The target is a TerB family tellurite resistance protein from Maribacter sp.

Target sequence: MENIKEKLHHNLGKLFYAVAMADKKIEVEEITVFKTEIRNRWGDPDVKQNELAVKGHHEIINVFTQLQAITAESDSCFNEFSEFYNEHKNLFSTDIKKRIWNTAQAIALSFAHKNKSELILLAKLKILLEK

Starting antibody Fv, with heavy chain (HC) and light chain (LC) each numbered sequentially: VH: QVQLQQSGPELVRPGVSVKISCKGSGYDSTDNFVHWVKQSHAESLEWIGVIDLSNQITNYNQKFKDKATMTVDISSSTAYLELARLTSEDSAIYYCAREDPSINGLVYWGQGTLVTVSS VL: DIVMTQTPKFLLVSAGDKVTITCKASQSIIDDVTWYQQKPGQSPKLLIYYTDYRAAGVPDRFTGSGYGTDFTFTISTVQAEDLAVYFCQQYILGRLTFGGGTKVEIK

The predicted pose of the binder on its target:
């Protein structure tokens, strides 16, 4: 039986990488903001004793780092997330969708001066999550 | 259980090439990345690069870009490291290694392949 | 690339002693430090990840701490089987760099 929470966090890493790489450049300062956002929004402060919860936000960060290491294409990563979302819509409660949206917006603000590529990707995400 | 099996030791002359294999088994399909690491002596680990087994995309440490070529045979889940125009500075143990999805490091290591370049 | 400066290079200690090893990153890596143990004739073994999380099966005597650029690895009560070379590593930008290693010997 697959661990669907691990698949969720894995695919969130793809989504947030796609948002960050929409304009094709990531700096160390932006990675600091990214890790902080993931810890705050997807981490649990009491989590060090809970291996599954710890793996969750660490998996988001690790997938992001792996995709950065091979300079994965933003559009490909978004499409993979979209496929996962469409196959598993029942996993995405209103609360989870809000959290995803707020995280994506925060990443877009920190990684670029709200340039056109990031706004287009955010619009695609909003349409996807409203389905 | 994840296992990485590397090809055996190589004793070669300067100027030739060598190709090291790394065959994996027992791992989850969500992590397709194989790293290569050089160990020249006990206190020296150097990252050579990473290759994605699923699509063969690579990222090399710039120091090794003209020395090393990473490839993969997807059908057998085997990664390869080729070292070109060998010199005595290339004598080392070479490891393949893989991550666990939630850990920021190399969890699974091959046994290492000793390459000795002698005149 | 981010340089990891590891000190000391060598420690000669008695069983039961506390071992402290430090790594300093050339720029902030936040909490993205990993520590490895390599016993003679063996492959490296990951002990600590994300600064202070122990990998499965790693004894409690191994701990890590730090943030930003300054990181510490500690063996609270060293045992004979802890004779090894220890390395730090960073991975924050998807490119690994290792510290220069610390050889720990038991007298």
């Amino acid at each position: 039986m697959e661990n669907i929470k691990e698949k969720l966090h894995h695919n969130l890493g793809k989504l947030f990488y796609a948002v960050a790489m929409a304009d094709k450049k990531i700096e160390v300062e932006e990675i600091t903001v990214f890790k902080t956002e993931i810890r705050n929004r997807w981490g649990d402060p009491d989590v060090k004793q809970n291996e599954l919860a710890v793996k969750g936000h660490h998996e988001i960060i690790n997938v992001f780092t792996q995709l950065q290491a091979i300079t994965a294409e933003s559009d490909s990563c978004f499409n993979e997330f979209s496929e996962f979302y469409n196959e598993h819509k029942n996993l995405f409660s209103t609360d989870i969708k809000k959290r995803i949206w707020n995280t994506a917006q925060a990443i877009a603000l920190s990684f670029a001066h709200k340039n056109k590529s990031e706004l287009i990707l955010l619009a695609k995400l909003k349409i996807l999550l409203e389905k | 259980q994840v296992q990485l099996q590397q090809s055996g030791p190589e004793l070669v002359r300067p100027g030739v090439s060598v190709k090291i294999s790394c065959k994996g088994s027992g791992y989850d399909s969500t992590d397709n990345f194989v790293h290569w690491v050089k160990q020249s002596h006990a206190e020296s680990l150097e990252w050579i690069g990473v290759i994605d087994l699923s699509n063969q995309i690579t990222n090399y440490n710039q120091k090794f870009k003209d020395k090393a070529t990473m490839t993969v045979d997807i059908s057998s889940s085997t990664a390869y490291l080729e070292l070109a125009r060998l010199t005595s500075e290339d004598s080392a143990i070479y490891y393949c290694a893989r991550e666990d999805p939630s850990i920021n490091g190399l969890v699974y290591w091959g046994q290492g392949t000793l390459v000795t370049v002698s005149s | 690339d981010i340089v990891m400066t590891q000190t000391p290079k060598f420690l000669l200690v008695s069983a039961g002693d506390k071992v402290t090893i430090t790594c300093k990153a050339s720029q902030s890596i936040i909490d993205d430090v990993t520590w490895y143990q390599q016993k003679p004739g063996q492959s490296p073994k990951l002990l600590i990840y994300y600064t202070d999380y122990r990998a499965a099966g790693v004894p409690d005597r191994f701990t890590g701490s730090g943030y930003g650029t300054d990181f510490t690895f500690t063996i609270s009560t060293v045992q004979a089987e802890d004779l090894a070379v220890y390395f730090c590593q960073q991975y924050i930008l998807g490119r690994l760099t290792f510290g220069g290693g610390t050889k720990v010997e038991i007298k």

All structures and effects described here are computed from a model, so they are plausible but untested by experiment.

## Candidate 1: HC 99 and 104

HC p.Glu99Leu and HC p.Asn104Glu, both in CDR-H3, send computed binding sharply down. In the parent sequence, HC Glu99 rests against target Gln66, and HC Asn104 grazes target Asn62. The candidate has no reliable placement on the target. Putting a hydrocarbon and a new negative charge beside these amides may be a poor match, but the two changes cannot be judged separately. Neither is kept.

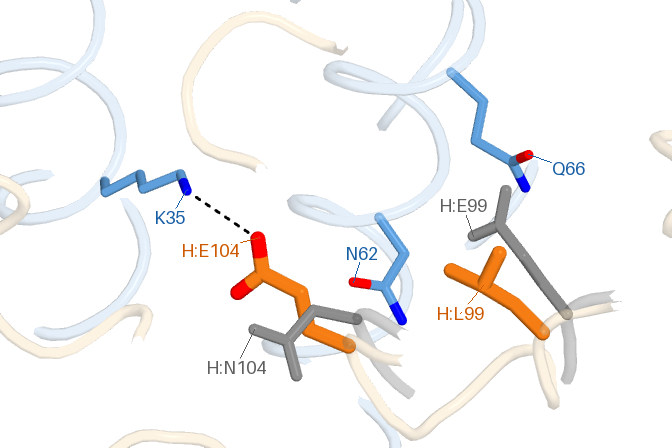
HC p.Glu99Leu and p.Asn104Glu with target Lys35, Asn62 and Gln66; in close-ups, old side chains are gray, new ones orange and target residues blue. Each close-up shows one of several predicted models, with close polar atoms joined by dashes; the text counts only contacts that most of the models share.

## Candidate 2: HC 101 and 102

With HC p.Pro101Asn and HC p.Ser102Gly, the antibody is a better predicted binder. HC Pro101 lies against target Glu59, with a backbone hydrogen bond to target Asn62, whereas the new asparagine reaches target Glu6 and hydrogen-bonds to it. HC Ser102 touches target Lys55, while the glycine bonds through its backbone to target Glu59 and Asn62.

Nearby, HC Glu99 gains a hydrogen bond to target Gln66, and HC Asn104 bonds to target Asn62 and Thr65. Losing a rigid proline and gaining a glycine probably lets CDR-H3 settle against this polar helical surface. Both changes enter the parent sequence.

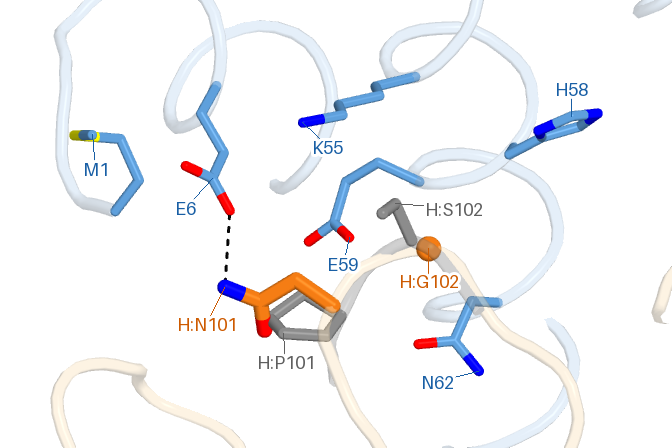
HC p.Pro101Asn and p.Ser102Gly with target Glu6, Lys55, Glu59 and Asn62.

## Candidate 3: LC 93 and 94

LC p.Leu93Tyr with LC p.Gly94Trp is computed to be strongly unfavorable. In the parent's CDR-L3, LC Leu93 contacts target Val28, and LC Gly94 skims target Thr65, Gln68 and Ala69. The model cannot dock the candidate with confidence. Two large rings may overcrowd the spot, especially where there was no side chain before. The parent sequence stands.

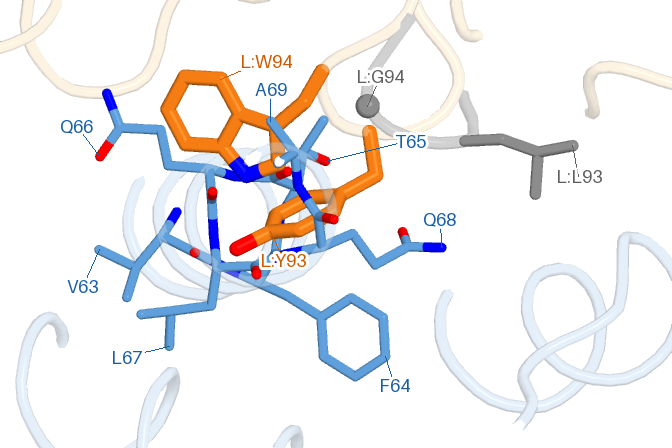
LC p.Leu93Tyr and p.Gly94Trp overlaid on the parent's pose, with target Thr65, Gln68 and Ala69.

## Candidate 4: LC 53 and 92

LC p.Tyr53Phe and LC p.Ile92Thr leave computed binding essentially unchanged. At LC 53, in CDR-L2, phenylalanine keeps the tyrosine's contact with target His58 and adds target Val47 and Val54. At LC 92, in CDR-L3, threonine meets target Ile31 just as isoleucine does.

LC Tyr50 gains a hydrogen bond to the backbone of target His58, but contacts are lost between HC Asn104 and target Thr65, and between LC Ile30 and target Lys35. Gains and losses may cancel, and the changes are not adopted.

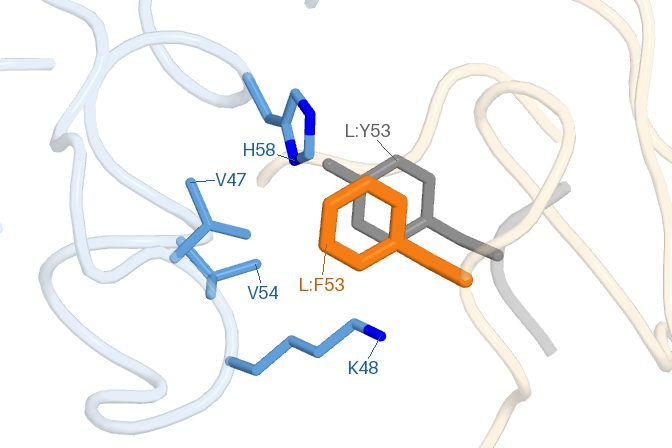
LC p.Tyr53Phe with target Val47, Val54 and His58.

## Candidate 5: HC 57 and LC 92

Computed binding goes up with HC p.Ile57Met and LC p.Ile92Phe. In CDR-H2, methionine takes over the isoleucine's hydrophobic contact with target Ile70, which HC Asp52 now touches too. LC Phe92 still meets target Ile31, but also lies against target Lys35 and forms a backbone hydrogen bond with it.

An aromatic ring suits both the isoleucine and the hydrocarbon stem of the lysine, although the methionine may share the credit. The gain comes even as HC Glu99, Gly102 and Asn104 lose hydrogen bonds to target Asn62. Both changes are carried forward.

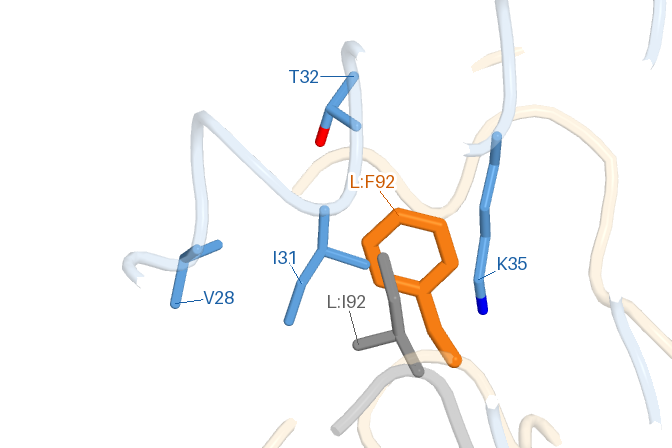
LC p.Ile92Phe with target Val28, Ile31, Thr32 and Lys35.

## Candidate 6: HC 30, HC 103 and LC 50

Combining HC p.Thr30Val, HC p.Ile103Leu and LC p.Tyr50Lys gives a much poorer predicted binder. In the parent sequence, HC Thr30 in CDR-H1 and HC Ile103 in CDR-H3 only brush target His10 and Asn62, respectively. LC Tyr50 in CDR-L2 sits against target His58.

No dependable complex emerges for the candidate. Trading that ring for a flexible, charged lysine is a plausible cause, though the other changes may contribute. All three are dropped.

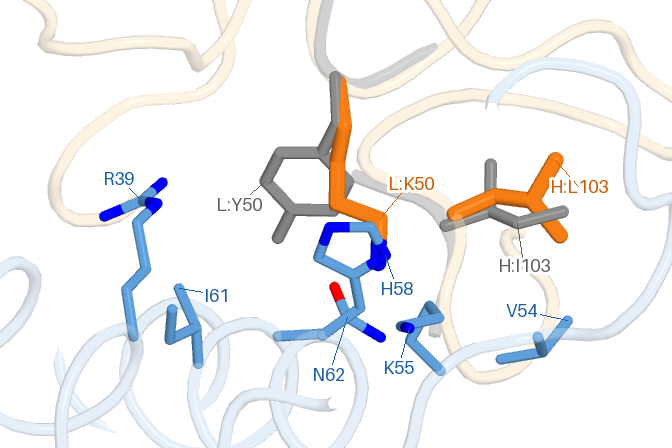
LC p.Tyr50Lys and HC p.Ile103Leu overlaid on the parent's pose, with target His58, Ile61 and Asn62.

## Candidate 7: HC 102 and LC 30

After HC p.Gly102Leu and LC p.Ile30Asn, computed binding falls steeply. The parent's HC Gly102 makes a backbone hydrogen bond to target Glu59, and LC Ile30 in CDR-L1 leans on target Thr32. The candidate's position on the target is uncertain. Leucine may be too large for so close an approach, while asparagine gives up nonpolar surface. Neither change is retained.

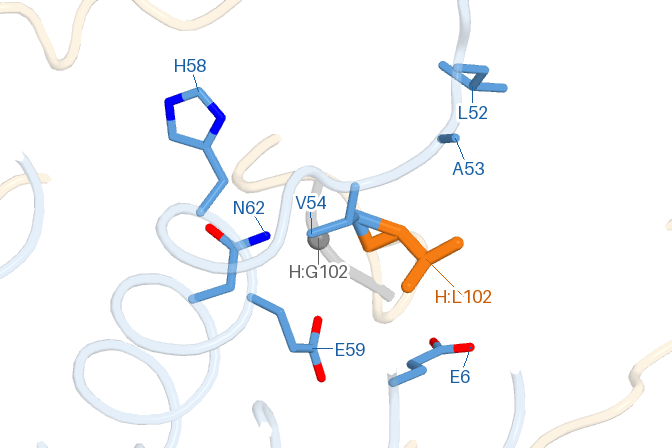
HC p.Gly102Leu with target His58, Glu59 and Asn62.

## Candidate 8: LC 50 and 55

The CDR-L2 pair LC p.Tyr50Asp and LC p.Ala55Glu proves highly unfavorable in the computation. Like the tyrosine, LC Asp50 touches target His58, and it even adds a hydrogen bond. LC Ala55 is at the fringe of target Leu52, and the glutamate finds no stable partner.

The new hydrogen bond may be poor compensation for a broad aromatic face, and the two added negative charges could carry their own cost. The parent sequence stays as it is.

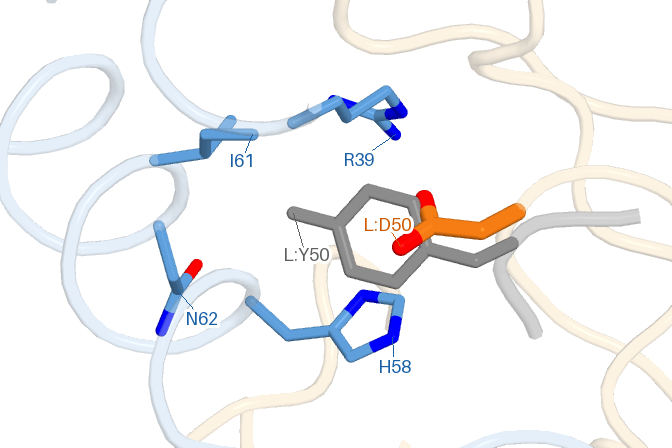
LC p.Tyr50Asp with target Arg39, His58, Ile61 and Asn62.

## Candidate 9: HC 33, LC 91 and LC 93

HC p.Phe33Ile, LC p.Tyr91Arg and LC p.Leu93Ile bring computed binding down. In CDR-H1, HC Phe33 spans target Gln66 and Ile70, but isoleucine reaches only Gln66. In CDR-L3, LC Arg91 keeps the tyrosine's contact with target Thr65 and adds a hydrogen bond to target Asn62. LC 93 leaves target Val28 and Ile31 for Gln68.

HC Asn101 also loses its bond to target Glu6. Hydrophobic contact seems to be given up for too little in return, and the set is discarded.

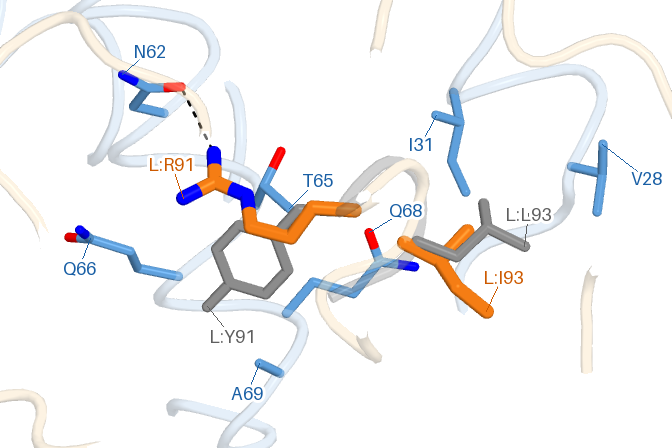
LC p.Leu93Ile and p.Tyr91Arg with target Val28, Ile31, Asn62, Thr65 and Gln68.

## Candidate 10: HC 28 and LC 55

Computed binding holds about level with HC p.Asp28Thr and LC p.Ala55Tyr. HC 28, in CDR-H1, has no lasting target contact as either residue. LC Tyr55 has none either, where the alanine just reaches target Leu52. Both positions appear peripheral.

The bond from HC Asn101 to target Glu6 disappears again, which suggests that its loss alone does not explain candidate 9. The changes are left out.

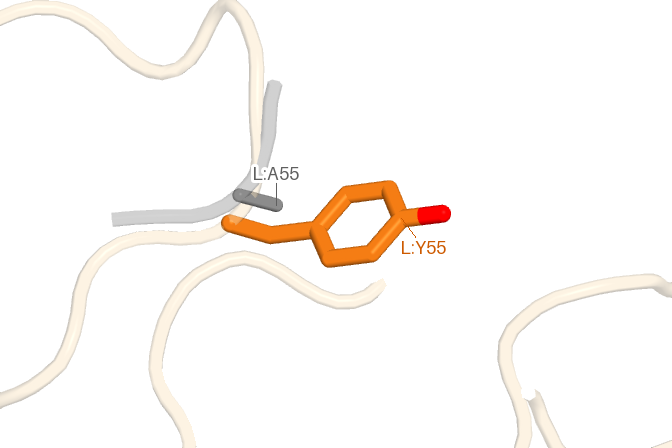
LC p.Ala55Tyr, with no target residue near enough to draw.

## Candidate 11: LC 49 and 50

A far poorer predicted binder results from LC p.Tyr49Ile and LC p.Tyr50Leu. The framework residue LC Tyr49 lightly borders target Leu52, Ala53, Val54 and His58, while isoleucine settles on Leu52. LC Leu50 preserves the contact with target His58. Elsewhere, HC Asp31 and Glu99 gain hydrogen bonds to target Gln66 and Asn62, and HC Ile103 reaches target Val54.

These contacts do not account for the drop. However, lysine, aspartate and leucine at LC 50 have each appeared in a much poorer predicted binder. That points to a need for the ring, though each came with other changes. Both tyrosines stay.

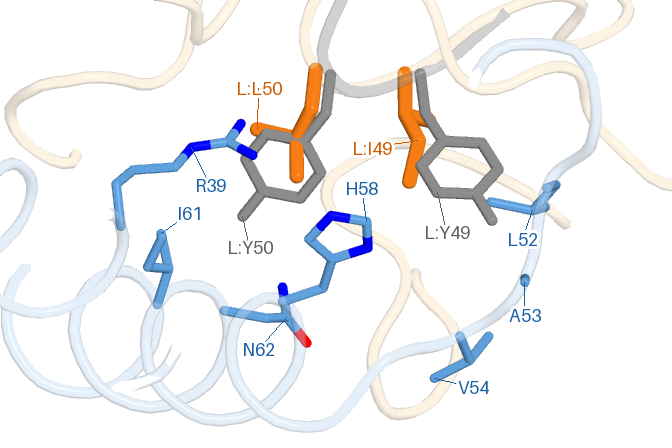
LC p.Tyr50Leu and p.Tyr49Ile with target Leu52, Val54 and His58.

## Candidate 12: HC 33, LC 52 and LC 93

Together, HC p.Phe33Asn, LC p.Asp52Gln and LC p.Leu93Asp are computed to be favorable. HC 33 exchanges its packing against target Gln66 and Ile70 for a hydrogen bond to the Gln66 backbone. LC 93 leaves target Val28 and Ile31, and its backbone bonds to target Gln68. In CDR-L2, LC 52 gives up a hydrogen bond to target Gln49 and makes no consistent replacement.

HC Asp31 now contacts target Gln66, HC Val50 meets target Ala69, and HC Asn101 bonds to target His10, although HC Gly102 loses its bond to target Glu59. Candidate 9 shed the same hydrophobic contacts at HC 33 and LC 93 without forming hydrogen bonds there, so the polar replacements may make the difference. All three changes join the parent sequence.

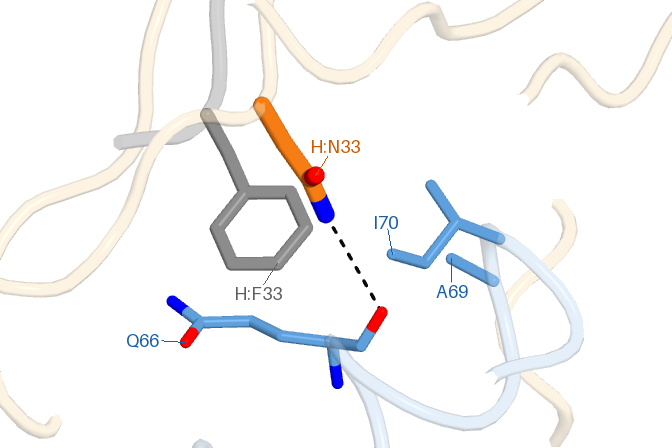
HC p.Phe33Asn with target Gln66, Ala69 and Ile70.

## Candidate 13: HC 28, HC 102 and LC 53

With HC p.Asp28Asn, HC p.Gly102Val and LC p.Tyr53Lys, computed binding goes down a long way. HC 28 remains out of contact. HC Gly102 passes lightly over target His58, Glu59 and Asn62, whereas valine presses on Glu59. Next door, HC Asn101 loses its hydrogen bonds to target His10 and Glu59 and gains a backbone bond to target Asn62.

LC Lys53 retains the tyrosine's contact with target His58 but not target Val54. As in candidate 7, bulk at HC 102 may displace the loop, though the lost ring could matter too. None of the changes is kept.

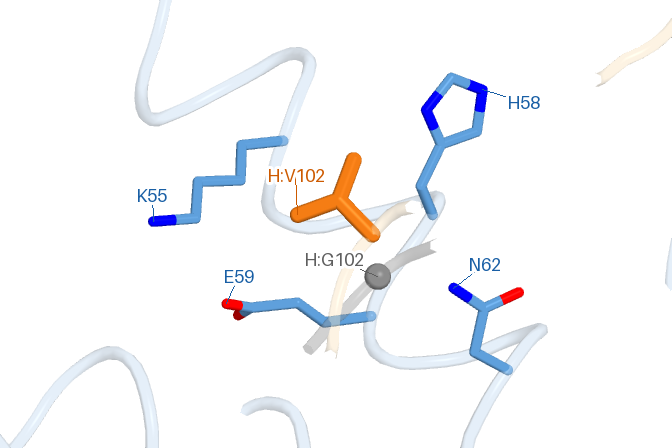
HC p.Gly102Val with target Lys55, His58, Glu59 and Asn62.

## Candidate 14: HC 103 and LC 91

HC p.Ile103Leu and LC p.Tyr91Phe make a poorer predicted binder. HC Leu103 maintains the isoleucine's backbone hydrogen bond to target Asn62. LC Phe91 stays against target Thr65 and adds target Ala69, while HC Asp31 loses touch with target Gln66. These small shifts offer no clear explanation, and the parent sequence is retained.

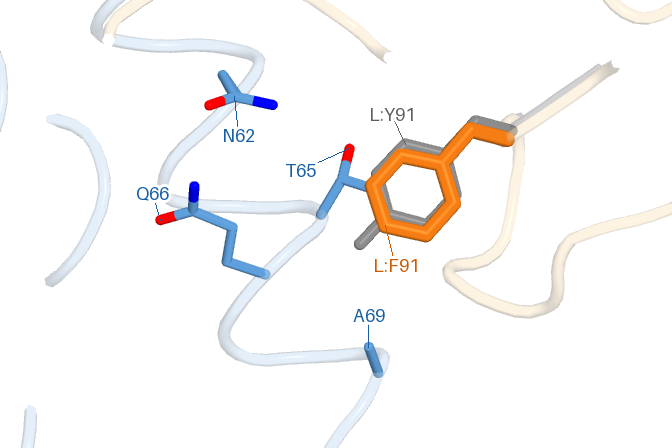
LC p.Tyr91Phe with target Asn62, Thr65, Gln66 and Ala69.

## What the predictions favor

Candidate 12 is the best design overall, a far better predicted binder than the start, with a confidently modelled interface. It carries HC p.Phe33Asn, p.Ile57Met, p.Pro101Asn and p.Ser102Gly, plus LC p.Asp52Gln, p.Ile92Phe and p.Leu93Asp.

Its sequence is: VH: QVQLQQSGPELVRPGVSVKISCKGSGYDSTDNNVHWVKQSHAESLEWIGVIDLSNQMTNYNQKFKDKATMTVDISSSTAYLELARLTSEDSAIYYCAREDNGINGLVYWGQGTLVTVSS VL: DIVMTQTPKFLLVSAGDKVTITCKASQSIIDDVTWYQQKPGQSPKLLIYYTQYRAAGVPDRFTGSGYGTDFTFTISTVQAEDLAVYFCQQYFDGRLTFGGGTKVEIK

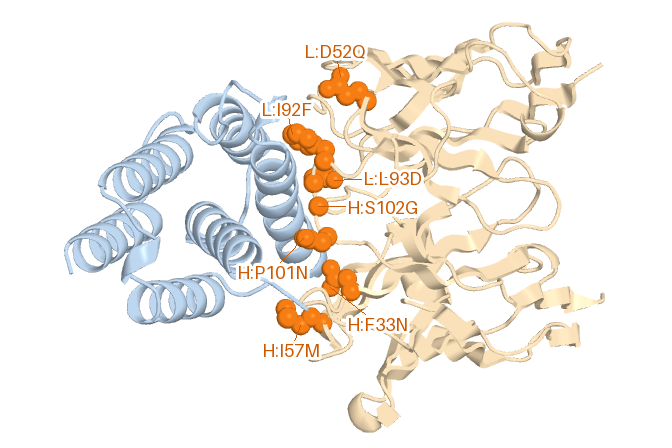
The final complex, with the target pale blue, the binder pale orange and side chains that differ from the start as orange spheres.

Along the target's central polar surface, the predictions favor hydrogen-bonding partners. HC Asn101 engages target Glu6, His10 and Glu59, HC Glu99 engages target Asn62 and Gln66, and the HC Ile103 backbone also bonds to target Asn62. HC Asn33 and Asn59 reach the backbone of target Gln66 and Ala69, and the LC Asp93 backbone bonds to target Gln68.

Around these, they favor aromatic and nonpolar cover: LC Tyr50 and Tyr53 over target Val54, His58 and Ile61, LC Tyr91 on target Thr65, and LC Phe92 on target Val28, Ile31 and Lys35. LC Ile30 lies against target Thr32, and HC Val50 and Met57 cover target Ile70. Acidic LC Asp31 and Asp32 form salt bridges with target Arg39 and Lys35, respectively.

Because the changes came in groups, the cautions are inferences. The predictions argue against bulk at HC 102, large rings at LC 93 and 94 together, nonaromatic residues at LC 50, lysine at LC 53, and replacing LC Tyr91 or the polar pair HC Glu99 and Asn104.